Designing a minibinder against a PBS lyase HEAT domain protein

The target is a bacterial PBS lyase HEAT domain repeat-containing protein.

Target sequence: MPLLKDPEVEVRLAAARALEKLEAAESLEEIFDRLKRGDRATKVAAIYAMGRIGGAKVLPVLFYCAGRSEVDIKSAAIRVLGEVELPEAVPVILEKLDDPAPEVRAFAIEALGHYRDPALVPRLLPFLEANDGMIDAEAALALGRIGDASLAEPLMRLIDSPHERTRAAAATALSLLP

Starting binder sequence: MTEKEKVEEAAKEAKERIDKLAKNEEERKDGYDQVDDLKKISGILSLELFISSLEAVIEFFEP

The predicted pose of the binder on its target:
Amino acid sequence: MPLLKDPEVEVRLAAARALEKLEAAESLEEIFDRLKRGDRATKVAAIYAMGRIGGAKVLPVLFYCAGRSEVDIKSAAIRVLGEVELPEAVPVILEKLDDPAPEVRAFAIEALGHYRDPALVPRLLPFLEANDGMIDAEAALALGRIGDASLAEPLMRLIDSPHERTRAAAATALSLLP
Amino acid sequence: MTEKEKVEEAAKEAKERIDKLAKNEEERKDGYDQVDDLKKISGILSLELFISSLEAVIEFFEP
């Protein structure tokens, strides 16, 4: 959770990443079995394991997970979709910008930043106005990764944000601009 | 058959399979929602990826 490290969410995600490393999934069939039969932590770890496998073959299962109602399942899937950097994932991630859960929206913004595609700038710019210390901070970071020089002025407006996280994100994003 | 017609037919078949597999109305609605979400972006997915994604939805309903 980008909500300034909600400790319970961050601990669950870190534990799932560690569990993935320990289980060292060998095949999509093993991963799929864990997704069907595992407890919540095991399911999240299986999603991270798909990121290690990579390639377009993982997209069908990641799309299924991104459509789940469970926030930790959706969020893990969206994060991995950003990490695989496959263009076919972008439409699914874009759809999650409208998810009712702010955590999911924040992970979708983060994921789109990995693609570094200037065509995404118009879709991300409005999120700089969220004024919540979470969504606006994630949007600033994602836009900084994309690195369009026209972003200096909108990002400078966030330097005076009342939210420390947003101020830090804006400074970081400005440092990434050409 | 056009690609659009193939998408519609595949989505319809996926929903019919969900009807047979879902244990309750909540699961059925969840599956329908996922099929409909995939249809929204089908125009920018390859047909093969779209069909594979539908199969992933259905497979989670199977025992």

Every structure and outcome here is a computed view of the interface, and none is a laboratory measurement.

Each variant is compared with its parent, the best design so far. The starting binder has no reliable modelled position on the target, so we cannot say what its L49, in helix 3, touches. Can you tell me what L49→F does to predicted affinity? It lowers it. The variant cannot be placed reliably either, so no contacts explain why the aromatic ring fares worse.

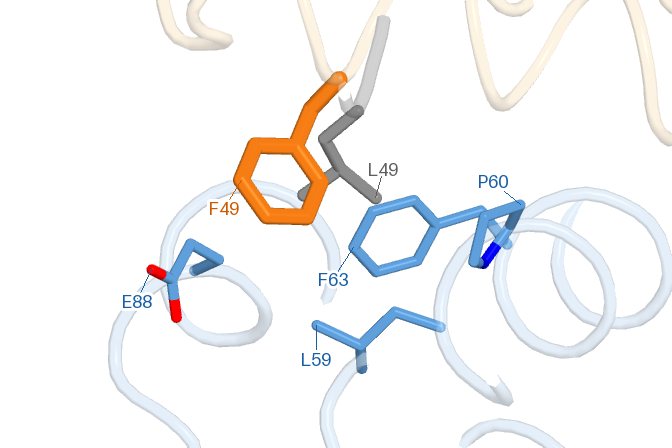
L49→F near target L59, P60, F63 and E88, with the old side chain gray, the new one orange and target residues blue. The close-ups each come from a single predicted structure, whose polar contacts are dashed; a bond that most other predictions lack is treated as absent in the text.

The binder's F60 is also in helix 3, its partners equally uncertain. So if I introduce F60→V, does predicted binding go down? No, it holds roughly steady. The binder still finds no definite position with the smaller valine, and we keep phenylalanine.

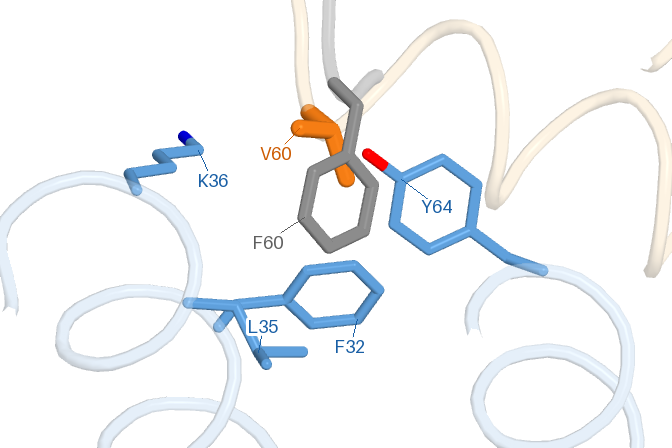
F60→V with target F32, L35, K36 and Y64.

E62 lies in a loop at the binder's end, with no contacts we can trust. Would E62→S make the binder better? Probably not; the prediction looks about the same. The serine's backbone hydrogen-bonds to target K36, a bond that needs no particular side chain. The parent stays.

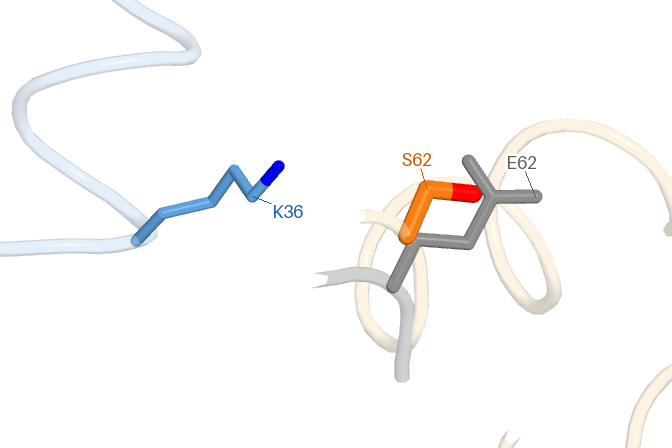
E62→S beside target K36.

Return to the binder's F60, still without known partners. Does F60→L reduce predicted affinity for the target? Yes, it reduces it. Leucine is hydrophobic too, and without a dependable complex we cannot explain why it does worse when valine makes little difference.

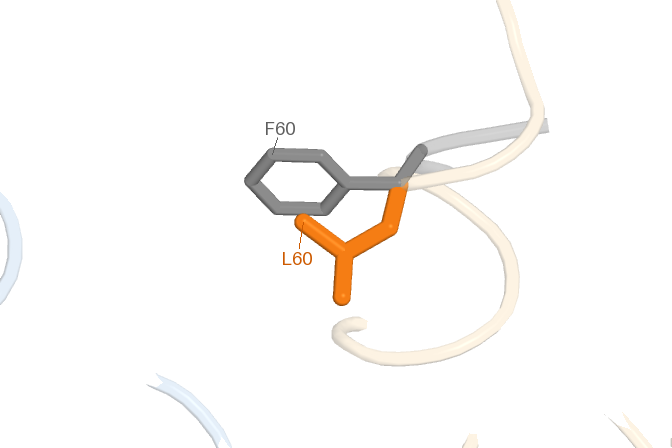
F60→L, with the parent overlaid on the variant's pose and no target residue close enough to draw.

S53 is a small polar residue in the binder's helix 3, and its contacts are also unresolved. Does S53→V do anything to binding at all? Yes, it is predicted to weaken it. Valine trades the hydroxyl for branched hydrophobic bulk, but the placement stays uncertain and offers no reason for the loss.

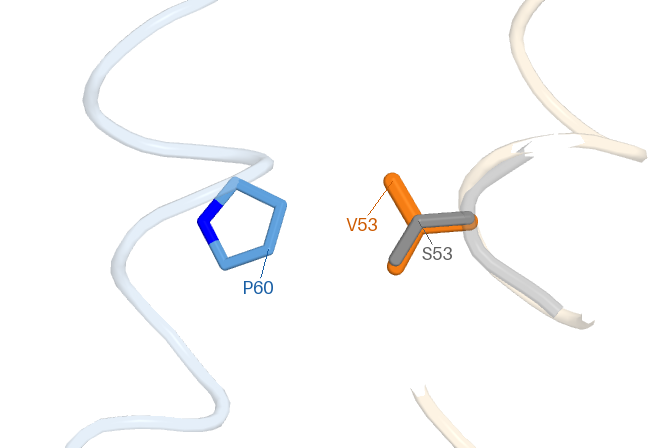
S53→V near target P60, with the parent overlaid on the variant's pose.

Now give the binder's L49, whose neighbours remain unknown, a polar side chain of similar size. What happens to binding in the L49→N variant? It is expected to go down. Again there is no trustworthy interface to inspect, and the starting design remains the parent.

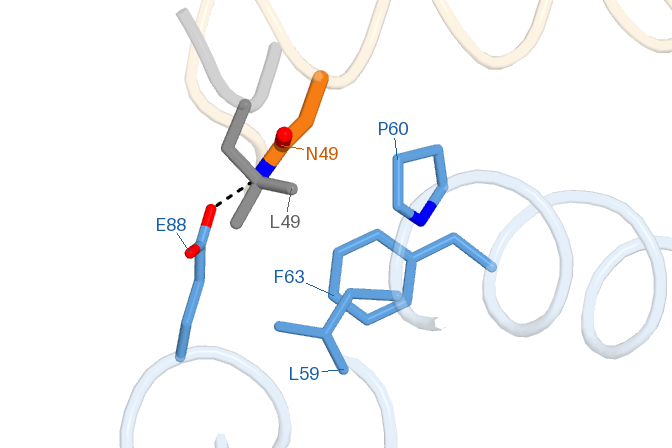
L49→N with target L59, P60, F63 and E88.

Move to the binder's helix 2, where D37 carries a negative charge and has no established contacts. Can you tell me what D37→F does to predicted affinity? It raises it. The binder now takes a well-defined position, with F37 against target G67, V92, E95 and K96. The ring probably covers the valine and the hydrocarbon stems of the two charged residues, whereas aspartate would be costly to bury and could repel E95. This variant becomes the parent.

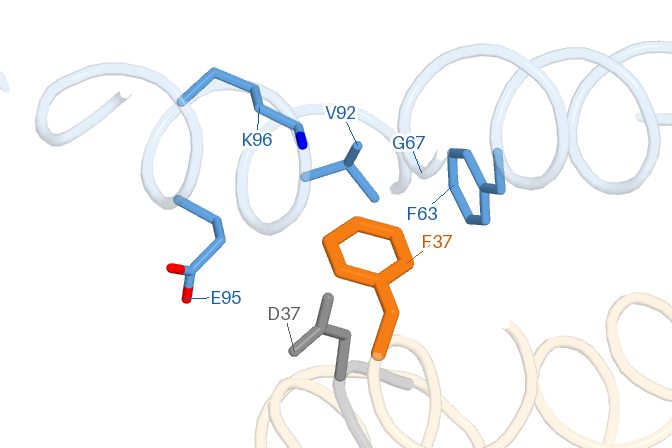
D37→F among target F63, G67, V92, E95 and K96.

In this parent, the binder's L49 nestles against target L59, P60, F63 and E88. So if I introduce L49→N here, does predicted binding go down? Yes, it drops sharply. The binder loses its defined placement. A mostly hydrophobic patch presumably cannot repay an amide for the water it gives up. Since phenylalanine also does worse in the starting design, shape may matter here as well.

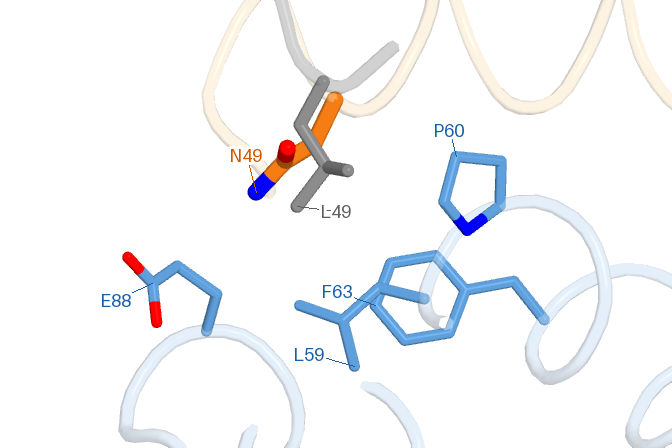
L49→N in the F37 binder, with target L59, P60, F63 and E88.

K40, in the binder's helix 2, lies along target E95 and forms a salt bridge with it. Would K40→M make the binder better? Probably not; it looks far worse in the prediction. No reliable complex remains. Methionine is long and flexible like lysine but uncharged, which suggests that the charge pair is what counts.

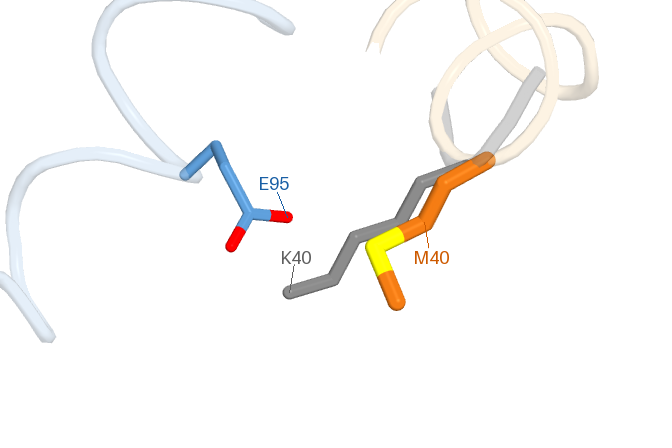
K40→M beside target E95, with the variant overlaid on the parent's pose.

A56, in the binder's helix 3, touches only target P60. Does A56→M reduce the binder's predicted affinity? No, it raises it. Methionine keeps that contact and reaches target F32 and V61, although the binder's S52 loses touch with P60. The longer side chain seems to fill hydrophobic space that alanine leaves empty. We carry M56 forward.

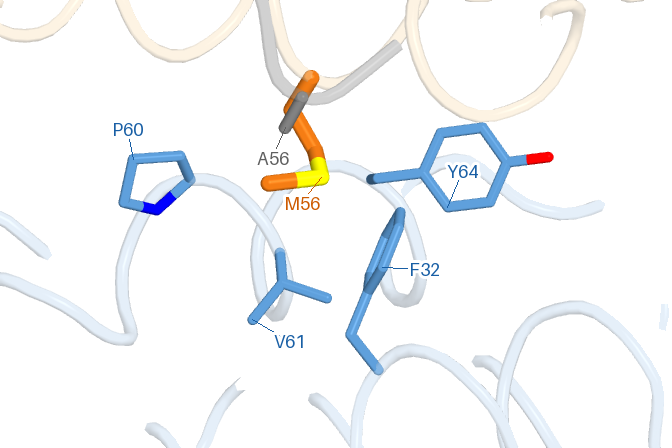
A56→M with target F32, P60, V61 and Y64.

Suppose we remove that side chain from its place against target F32, P60 and V61. Does M56→G do anything to binding at all? Yes, it greatly weakens predicted binding. The binder's position becomes uncertain again. Glycine offers no side chain for packing and tends to loosen helices, and either effect could contribute. Methionine stays.

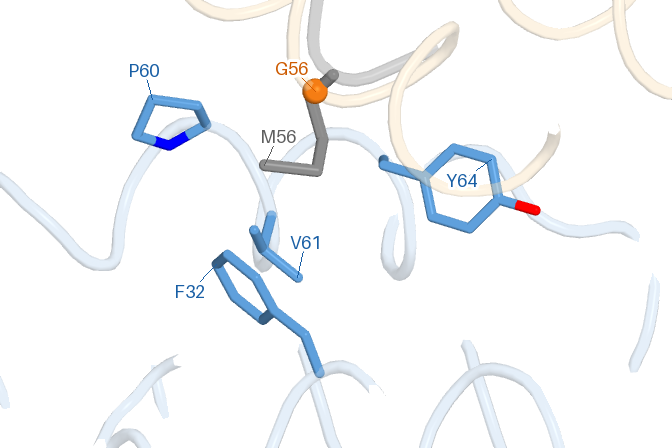
M56→G with target F32, P60, V61 and Y64.

One turn along helix 3, the binder's E59 meets the target only through a hydrogen bond from its own backbone to K36. What happens to binding in the E59→R variant? It is predicted to go up a great deal. Arginine retains the backbone bond, adds a salt bridge to target E29 and rests on target F32. Reversing the charge plausibly turns repulsion into attraction, with extra packing besides. This is our new parent.

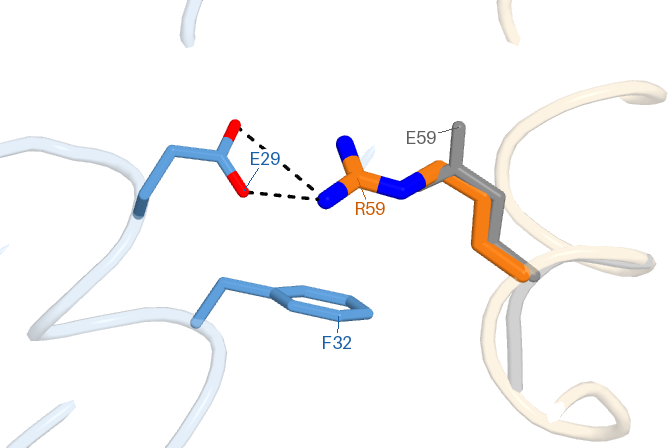
E59→R beside target E29 and F32.

Q34, in the binder's helix 2, sits against target Y64 and G67 and hydrogen-bonds to the backbone of both. Can you tell me what Q34→E does to predicted affinity? It lowers it severely. The binder adopts a different pose, with E34 against target F32 and Y64. Glutamate has nearly the same shape as glutamine, but it is charged and cannot donate hydrogen bonds to backbone carbonyls, which likely undoes the original fit.

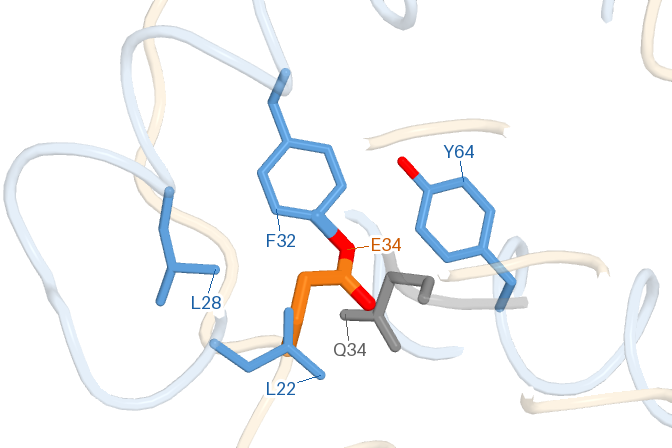
Q34→E with target L22, L28, F32 and Y64, the parent overlaid on the variant's pose.

Further along helix 2, the binder's I41 contacts target P91, V92 and E95. So if I introduce I41→F, does predicted binding go down? No, it goes up substantially. Phenylalanine touches the same residues, and the binder's nearby F37 now also reaches target A66. The broader ring may cover the patch more fully and help seat its neighbour, though the contacts alone hardly explain so large a gain. F41 joins the parent.

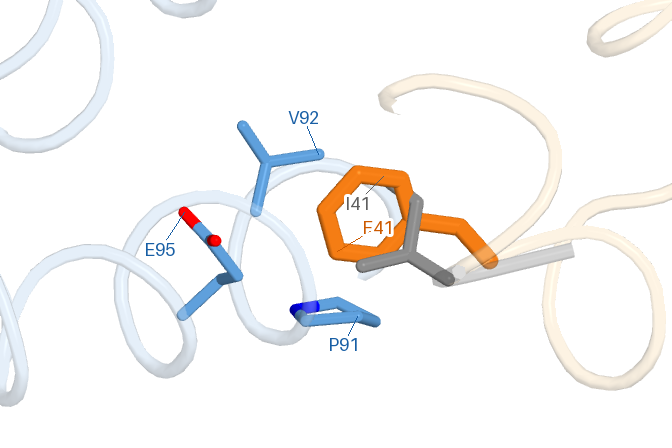
I41→F with target P91, V92 and E95.

The binder's Q34 still packs against target Y64 and G67 and bonds to their backbone. Would Q34→Y make the binder better? Probably not; predicted binding looks worse. Tyrosine lies against target F63 and Y64 and keeps a bond to the Y64 backbone, but loses G67 altogether. Elsewhere, binder V57 gains contact with target Y64 while binder F60 loses target V61. The ring apparently cannot make up for the amide's bonding pattern, so glutamine stays.

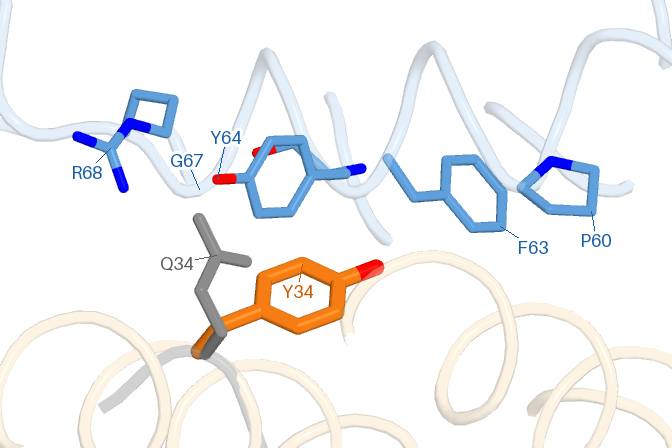
Q34→Y among target P60, F63, Y64, G67 and R68.

In the binder's end loop, E62 hydrogen-bonds through its backbone to target K36. Does E62→A reduce predicted affinity? No, it leaves it about as it is. Alanine makes the same bond, as serine does, suggesting that the side chain contributes little. The parent is retained.

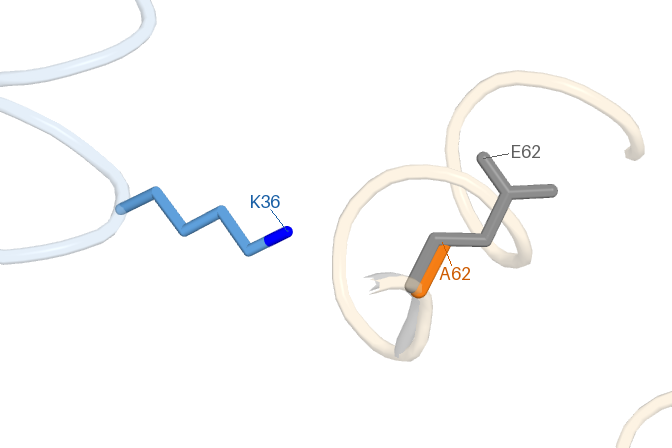
E62→A beside target K36.

The best design overall is D37→F + I41→F + A56→M + E59→R, which has a confidently modelled interface and is predicted to bind far better than the start.

Its sequence: MTEKEKVEEAAKEAKERIDKLAKNEEERKDGYDQVDFLKKFSGILSLELFISSLEMVIRFFEP

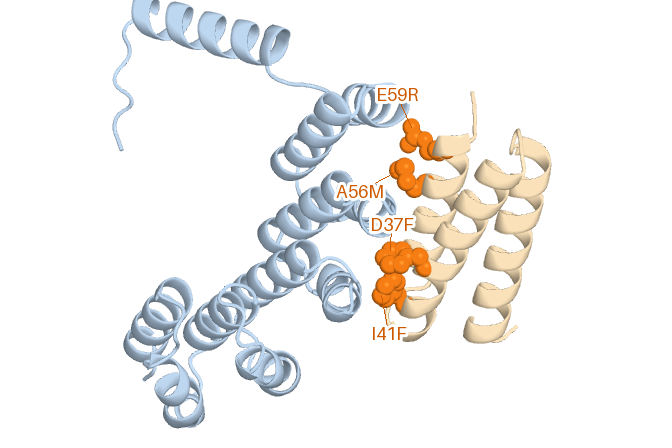
The whole final complex, with the target pale blue, the binder pale orange and the side chains that differ from the start as orange spheres.

So what does this target want from a binder? The predictions favor hydrophobic side chains on two helices. From helix 2, aromatic F37 and F41 cover the target surface around A66, G67, P91, V92 and E95. From helix 3, leucine at 49 fits against target L59, P60 and F63, while a long nonpolar residue such as methionine at 56 spans target F32, P60 and V61. The binder's F60 lies against target F32, L35, K36, V61 and Y64, and its small S53 against P60, though both are varied only in a binder with no settled position, so their requirements are less clear.

Around that core, the predictions favor matched polar groups: glutamine at binder position 34 for the backbone of target Y64 and G67, and positive charges at 40 and 59 for target E95 and E29. Binder D30 also pairs with target R68, and binder I44 and L45 touch target P91 and F63 respectively, but no variant tests them. Position 62 works through its backbone and appears tolerant.

The binder choices that the predictions disfavor are acidic residues at 34, 37 and 59, loss of the charge at 40, and little or no side chain at 56. They also count against asparagine at 49 and, in the starting design, valine at 53 and leucine at 60. Nor is an aromatic ring welcome everywhere: it helps predicted binding at 37 and 41, but hurts at 34 and 49.